Researcher: The target is an alpha-D-phosphohexomutase alpha/beta/alpha domain-containing protein from a Candidatus Lokiarchaeota archaeon.

Target sequence: MFPYFNKTRDGIFAAVKIIEILVKSGKKISDLVAQLPRYFSRRERVRIKNKNISLIIELVKKELINEGENVEQIDQDLRFGKGKEWFVLIHPSNTEPIIRVISEAKRESLARVHCEVTTKLIKLIIKGM

Starting minibinder: MRMIKLQLKLAAKDPKNKKLGVDGIKEALKSEGLEFSDEVVKELVDMVLKDPNVSKADVLKMAAKVDNDPKAQRFADDFADVVLKWRDKQ

Predicted complex (target, then binder):
Amino acid sequence: MFPYFNKTRDGIFAAVKIIEILVKSGKKISDLVAQLPRYFSRRERVRIKNKNISLIIELVKKELINEGENVEQIDQDLRFGKGKEWFVLIHPSNTEPIIRVISEAKRESLARVHCEVTTKLIKLIIKGM
Amino acid sequence: MRMIKLQLKLAAKDPKNKKLGVDGIKEALKSEGLEFSDEVVKELVDMVLKDPNVSKADVLKMAAKVDNDPKAQRFADDFADVVLKWRDKQ
């Protein structure tokens, strides 16, 4: 039993709760899955074109802050978002000369827009380096 | 209203990004429980990008003709403020 963990604990607790609801209500698993909040994900990759990753991340962070975002940084990863509505993760690859942009949001189009805008910002910064 | 300044900056630098700007404004409207047609949102973006003299009153007039909902009026006010800040930085 996993009593405490971020996503995994919530997943196990949710699974137990779903089983309880099924027993009490006679609903199918598909009905209960539809009751869970749905988040959408969009992913893009940006090639670094032999540019310095640390400098790219520094410049991207400065620009996002200048545009009013609350940017968290862990190592070279940048994360920003708005509560439970959406977030964006900028994650340089350890194995490929790319930066991954990952967006999650409550609506598919919101995840797409934020991923595309962030990707285009990174490309613009790389181009001007 | 988050990200709208960046969307306008990208659209101003490359016309191919205008659709992304339109989509972004539609999402900001949906976050407030509002939905304008693609044509209205496109006209708002066009007005902002093409007319350096667009005023806050111009934006508010256009929004008021489309929807007189207080939420729509407040969104239009916030959007106009974003437009003015973006334009002053060009």
């Amino acid at each position: 039993m996993f009593p405490y963990f971020n996503k995994t604990r919530d997943g196990i607790f949710a699974a137990v709760k779903i089983i309880e609801i099924l027993v009490k209500s006679g609903k199918k698993i598909s009905d209960l899955v539809a009751q869970l909040p749905r988040y959408f994900s969009r992913r893009e990759r940006v090639r670094i074109k032999n540019k310095n990753i640390s400098l790219i991340i520094e410049l991207v962070k400065k620009e996002l802050i200048n545009e009013g975002e609350n940017v968290e940084q862990i190592d070279q990863d940048l994360r920003f978002g708005k509560g439970k509505e959406w977030f964006v993760l900028i994650h340089p690859s350890n194995t490929e000369p790319i930066i991954r942009v990952i967006s999650e949001a409550k609506r598919e189009s919101l995840a797409r827009v934020h991923c595309e805008v962030t990707t285009k910002l990174i490309k613009l910064i790389i181009k001007g380096m | 209203m988050r990200m709208i300044k960046l969307q306008l900056k990208l659209a101003a630098k490359d016309p191919k990004n205008k659709k992304l700007g339109v989509d972004g404004i539609k999402e900001a409207l949906k976050s407030e429980g509002l939905e304008f047609s693609d044509e209205v949102v496109k006209e708002l973006v066009d007005m902002v990008l093409k007319d350096p003299n667009v005023s806050k009153a111009d934006v508010l007039k256009m929004a008021a003709k489309v929807d007189n909902d207080p939420k729509a009026q407040r969104f239009a006010d916030d959007f106009a403020d974003v437009v003015l800040k973006w334009r002053d930085k060009q």

Modeller: All structures and binding outcomes here are computational estimates, and none has been measured.

Researcher: What does p.Arg2Pro do in the binder's opening loop?

Modeller: It gives a poorer predicted binder, so the starting design remains the template, our best so far. Arg2 forms a salt bridge with target Glu69, hydrogen-bonds to the backbone of Gly81 and rests against Trp86. Proline only touches target Gly68 and Glu69, and the lost contacts may matter in this setting.

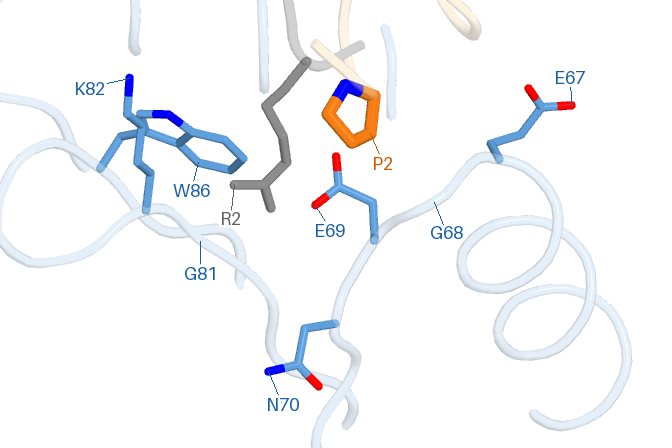
p.Arg2Pro near target Glu69, Gly81 and Trp86, with the old side chain gray, the new one orange and target residues blue. Each close-up shows one of several predicted models, with close polar atoms joined by dashes; the text counts only contacts that most of the models share.

Researcher: And p.Leu10Glu, in the first helix?

Modeller: It is strongly disfavored by the calculation. Leu10 lies against target Val117 and Lys120, whereas the mutant has no reliable placement. A carboxylate probably pays too much to shed its water beside valine, even with a lysine nearby.

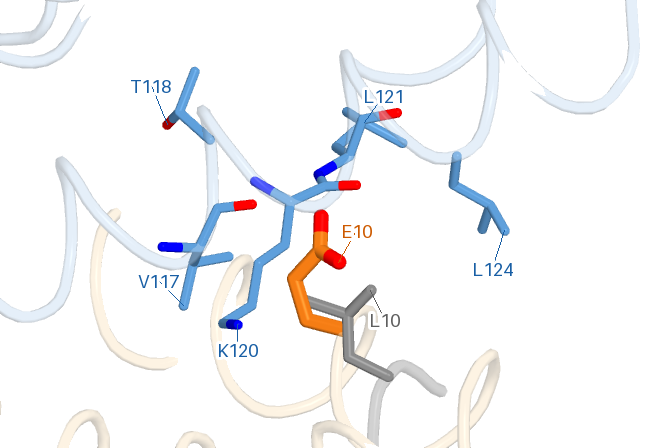
p.Leu10Glu overlaid on the template's pose, near target Val117 and Lys120.

Researcher: What about p.Met3Ile, p.Lys13Ile and p.Leu20Glu together?

Modeller: That design is far less likely to bind, by the model, and its position is uncertain. In the template, Met3 nestles among target Phe80, Trp86, His114 and Val117, and Lys13 touches Leu124. Leu20, in the second helix, covers target Val113, Glu116, Val117 and Lys120. Glutamate there would bring charge against valines and another acid, but no mutation is isolated.

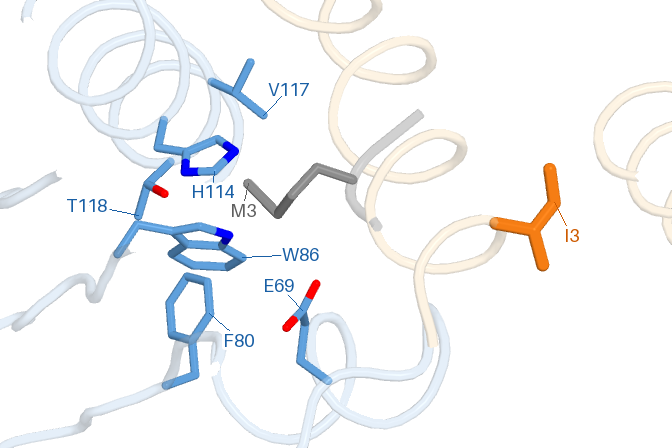
p.Met3Ile overlaid on the template's pose, near target Phe80, Trp86 and His114.

Researcher: How does p.Asn17Leu fare, in the second helix?

Modeller: It is predicted to bind much more weakly, with no dependable pose. Asn17 sits against target Lys120 and hydrogen-bonds to it. Leucine is similar in size but cannot make that bond, suggesting that the polar amide matters.

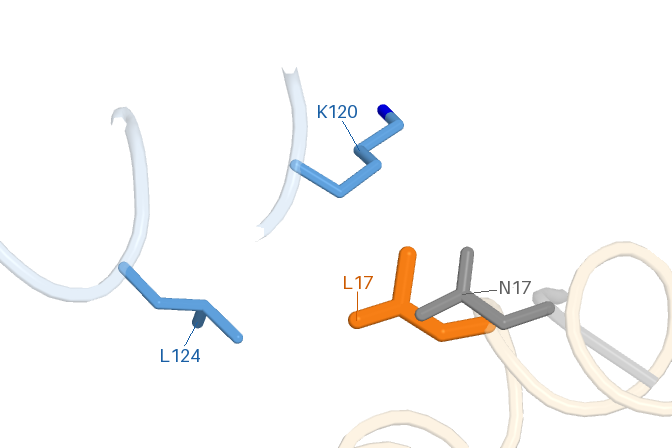
p.Asn17Leu near target Lys120 and Leu124.

Researcher: Suppose we combine p.Arg2Gln, p.Asn17Asp and p.Gly24Thr.

Modeller: The combination is predicted to be highly deleterious, and no convincing complex emerges. It removes the charge Arg2 offers target Glu69, alters the partner of target Lys120, and adds bulk where Gly24 grazes target Val113. Aspartate could in principle pair with lysine, and the blame cannot be assigned.

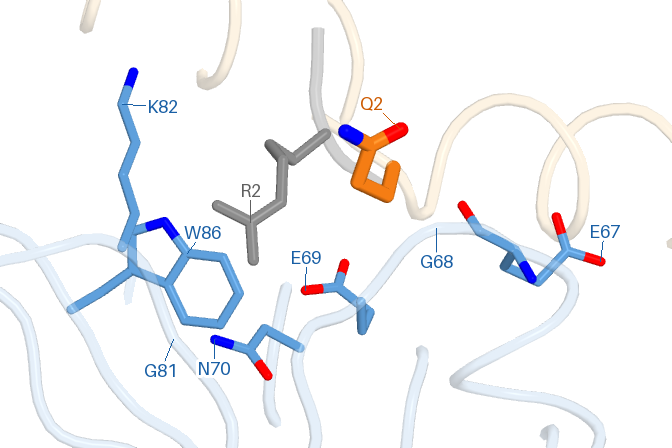
p.Arg2Gln near target Glu69, Gly81 and Trp86.

Researcher: What happens with p.Glu27Asp and p.Ser31Asp, further along the second helix?

Modeller: They make a much poorer predicted binder that cannot be placed reliably. Glu27 holds target Arg107 through a salt bridge and a backbone hydrogen bond, bonds to Ser109 and touches Leu110. Ser31 hydrogen-bonds to target Glu85 and Arg107. A shorter acid at 27 may fall short of its partners, though this pair cannot establish that.

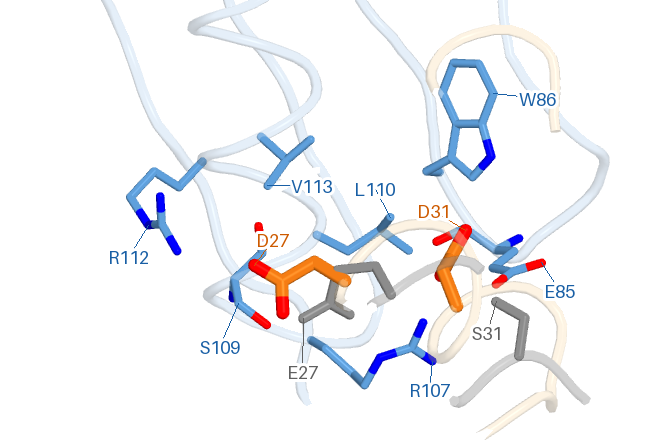
p.Glu27Asp and p.Ser31Asp overlaid on the template's pose, near target Glu85, Arg107 and Ser109.

Researcher: And p.Gln7Asp, in the first helix?

Modeller: The calculation disfavors it heavily and leaves the binding mode unresolved. Gln7 leans on target Val117. Aspartate is shorter, charged and less suited to a helix, any of which could hurt beside this nonpolar residue.

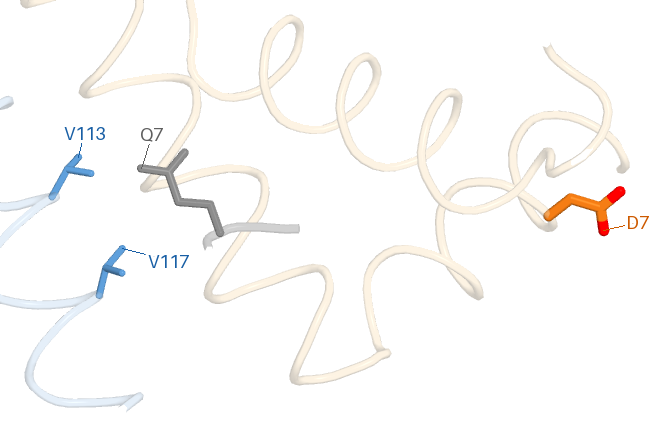
p.Gln7Asp overlaid on the template's pose, near target Val113 and Val117.

Researcher: What do p.Arg2Asn and p.Lys5Arg do?

Modeller: Together they are predicted to be neutral, so the template stays. Asn2 merely touches target Glu69, giving up arginine's other contacts. Arg5 keeps lysine's contact with target Glu67, adding a salt bridge to it and a hydrogen bond to the backbone of Asn66. Gains and losses may cancel.

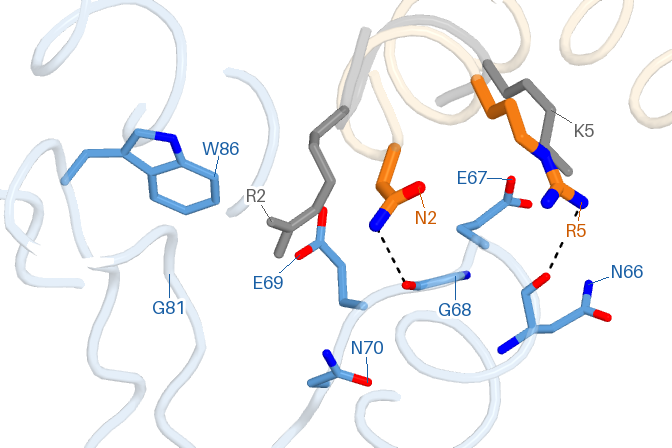
p.Arg2Asn and p.Lys5Arg near target Asn66, Glu67 and Glu69.

Researcher: What about p.Ser31Asp alone?

Modeller: It is a better predicted binder and becomes the template. Serine's hydrogen bonds to target Glu85 and Arg107 give way to a salt bridge with Arg107. That charge pairing seems to outweigh those bonds and the contact binder Met3 loses with target Trp86. It also points to p.Glu27Asp, alone or in combination, as the trouble in the earlier pair.

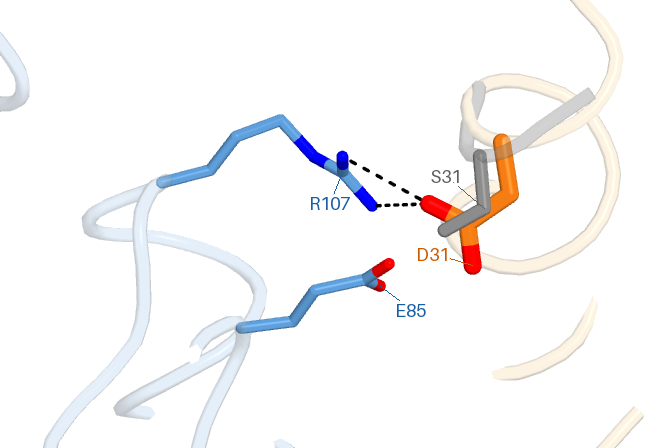
p.Ser31Asp near target Glu85 and Arg107.

Researcher: How do p.Leu6Ile and p.Lys89Ser fare?

Modeller: The pair is favored by the calculation, and both are carried forward. Ile6, in the first helix, keeps leucine's contacts with target Glu67, Val117 and Leu121 and adds a backbone hydrogen bond to Glu67. Binder Lys9 gains contact with target Leu124, and binder Lys19 no longer sits near the like-charged target Arg112. Position 89, in the fifth helix, has no lasting contact either way. A better-seated first helix is plausible, but neither mutation is tested alone.

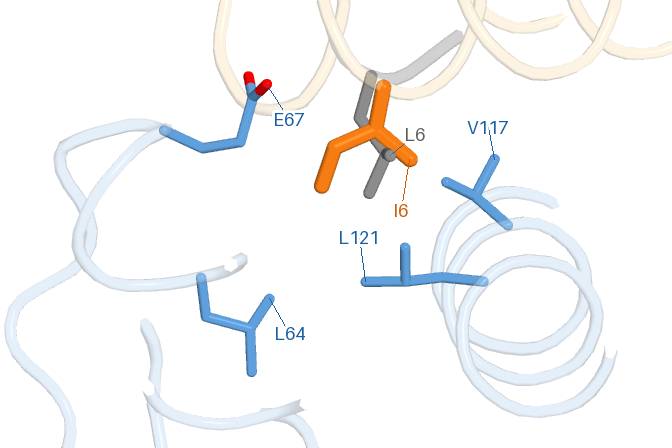
p.Leu6Ile near target Glu67, Val117 and Leu121.

Researcher: And p.Lys9Asp with p.Asn17His?

Modeller: This design is predicted to bind far more weakly, without a trustworthy pose. Aspartate puts a negative charge where Lys9 pairs with target Glu63, while histidine changes the shape of the group facing target Lys120. Either could be responsible.

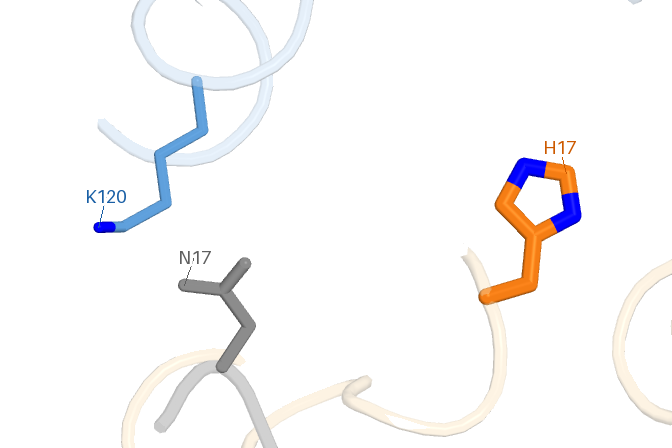
p.Asn17His overlaid on the template's pose, near target Lys120.

Researcher: What comes of p.Ile6His, p.Glu27Thr and p.Lys30Tyr?

Modeller: By the model, binding becomes much less likely, and the placement is uncertain. Histidine brings a polar ring to target Val117 and Leu121, threonine cannot form a salt bridge with target Arg107, and tyrosine replaces a lysine lying along that arginine. Their effects cannot be separated.

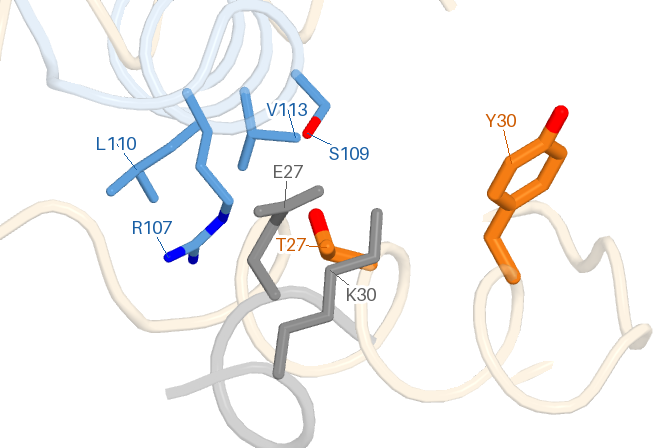
p.Glu27Thr and p.Lys30Tyr overlaid on the template's pose, near target Arg107 and Ser109.

Researcher: Consider p.Arg2Gln, p.Lys5Asn and p.Ile6Val.

Modeller: They are strongly disfavored, and the calculation settles on no clear complex. Two positive charges disappear near target Glu67 and Glu69, and valine offers less surface to target Val117 and Leu121. These losses may add up.

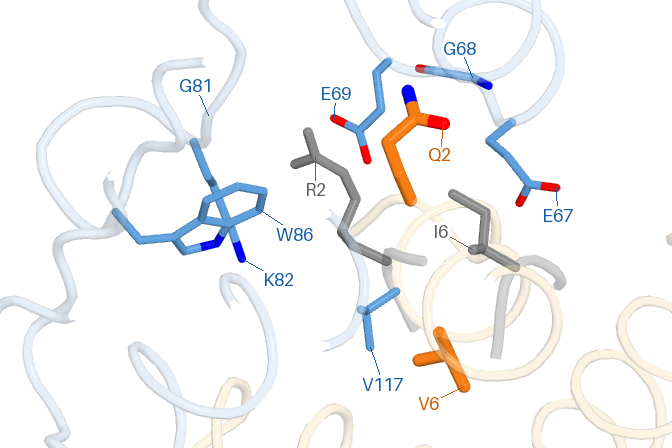
p.Arg2Gln and p.Ile6Val overlaid on the template's pose, near target Glu67, Glu69 and Val117.

Researcher: What does p.Arg2Pro do on the current template?

Modeller: Here it is predicted to be neutral and is not kept. The bonds to target Glu69 and Gly81 go again, but proline now stays against Trp86, and binder Met3 gains contact with target Glu67. That may compensate, so the cost of losing Arg2 appears to depend on context.

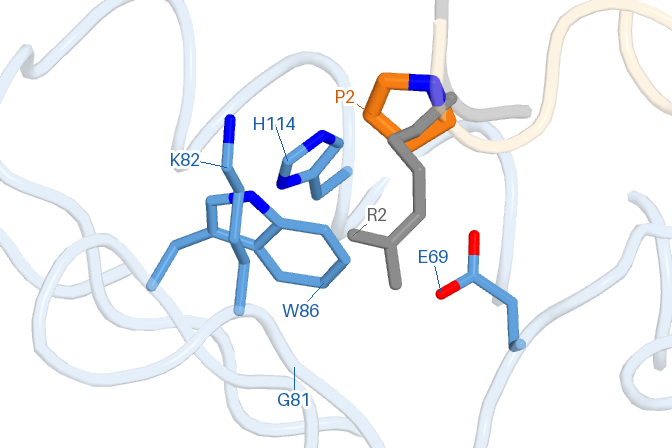
p.Arg2Pro near target Glu69, Gly81 and Trp86.

Researcher: And p.Lys9Arg, p.Glu27Gln and p.Lys30Arg?

Modeller: The result is a far poorer predicted binder with no credible pose. Both arginines preserve charge, while glutamine gives up the salt bridge to target Arg107. That loss is a reasonable suspect, though bulkier neighbours could also interfere.

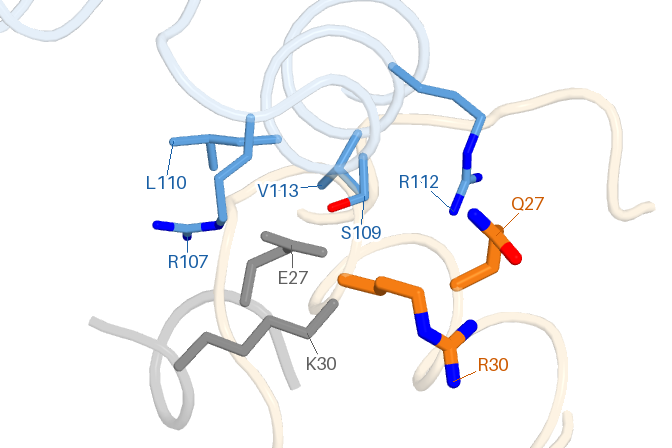
p.Glu27Gln and p.Lys30Arg overlaid on the template's pose, near target Arg107 and Ser109.

Researcher: How about p.Lys9Ile?

Modeller: It is predicted to be severely deleterious, leaving the binder's position in doubt. Lys9 both pairs with target Glu63 and touches Leu124. Isoleucine offers only nonpolar contact, so lysine's reach and charge probably matter.

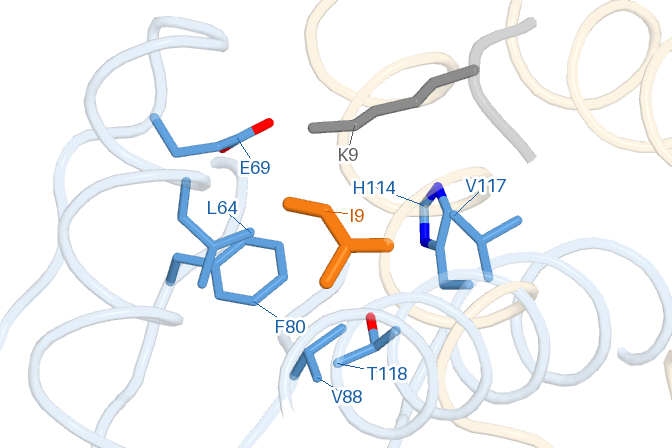
p.Lys9Ile overlaid on the template's pose, with target Leu64, Phe80 and Val117.

Researcher: What about p.Arg2Pro, p.Lys5Gly and p.Asp69Ser?

Modeller: This design is predicted to bind more tightly and becomes the template. Pro2 keeps only the contact with target Trp86. Gly5 replaces lysine's packing against target Glu67 with a backbone hydrogen bond, and binder Lys85 gains a bond to the backbone of target Asn66. Binder position 69, in a loop, makes no persistent contact before or after. Proline alone is neutral, so the other mutations seem to contribute, perhaps with glycine allowing a closer approach.

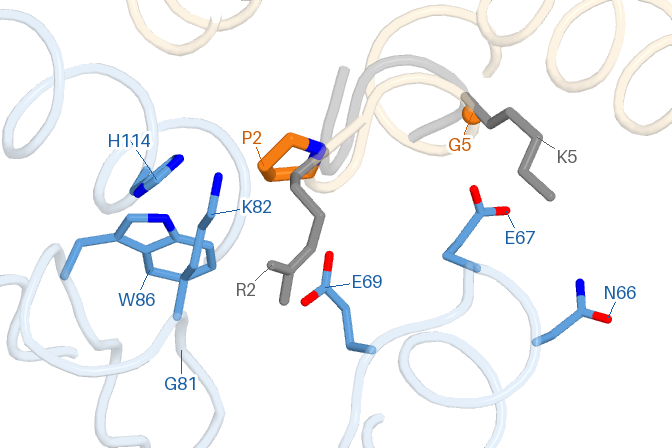
p.Arg2Pro and p.Lys5Gly near target Asn66, Glu67 and Trp86.

Researcher: And p.Lys71Glu, in the fifth helix?

Modeller: It is much less likely to bind, by the model, and is dropped. Neither residue contacts the target steadily, although binder Gly5 loses its bond to target Glu67. The contacts do not explain so large an effect.

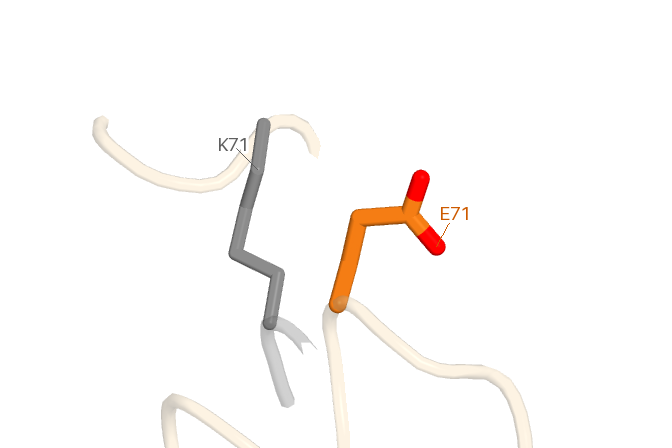
p.Lys71Glu, with no target residue close enough to be drawn.

Researcher: Which design is best overall?

Modeller: The one carrying p.Arg2Pro, p.Lys5Gly, p.Leu6Ile, p.Ser31Asp, p.Asp69Ser and p.Lys89Ser. It is a far better predicted binder than the start, with a confidently modelled interface.

Final sequence: MPMIGIQLKLAAKDPKNKKLGVDGIKEALKDEGLEFSDEVVKELVDMVLKDPNVSKADVLKMAAKVDNSPKAQRFADDFADVVLKWRDSQ

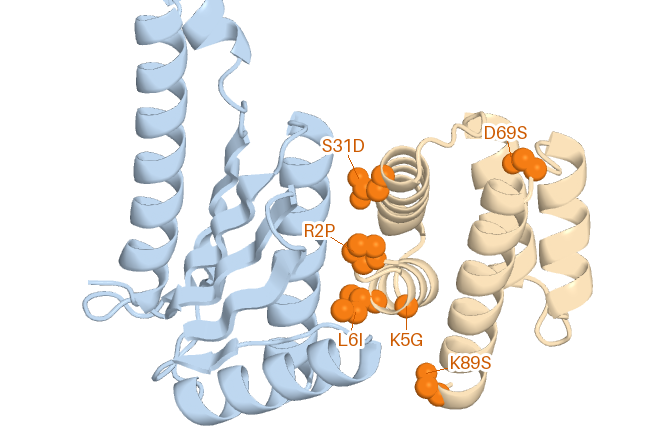
The final complex, with the target pale blue, the binder pale orange and side chains that differ from the start as orange spheres.

Researcher: What does this target want from a binder?

Modeller: The predictions favor nonpolar cover for the target helix bearing Val113, Val117 and Leu121, supplied by binder Ile6, Leu10 and Leu20 with neutral Gln7 alongside, while Met3 reaches target Phe80 and His114. Around that core they favor matched polar partners: binder Lys9 for target Glu63, Asn17 for target Lys120, and Glu27 and Asp31 for target Arg107, even though Asp31 lies near target Glu85. Binder Asp23 also pairs with target Arg112. Positions 2 and 5 are more adaptable, with proline and glycine in the best design and backbone bonds to target Glu67 from positions 5 and 6.

The predictions argue against acids at binder positions 7, 10 and 71, and against nonpolar replacements for Lys9 or Asn17. Every design that shortens or neutralizes Glu27 is also disfavored, though always alongside other mutations.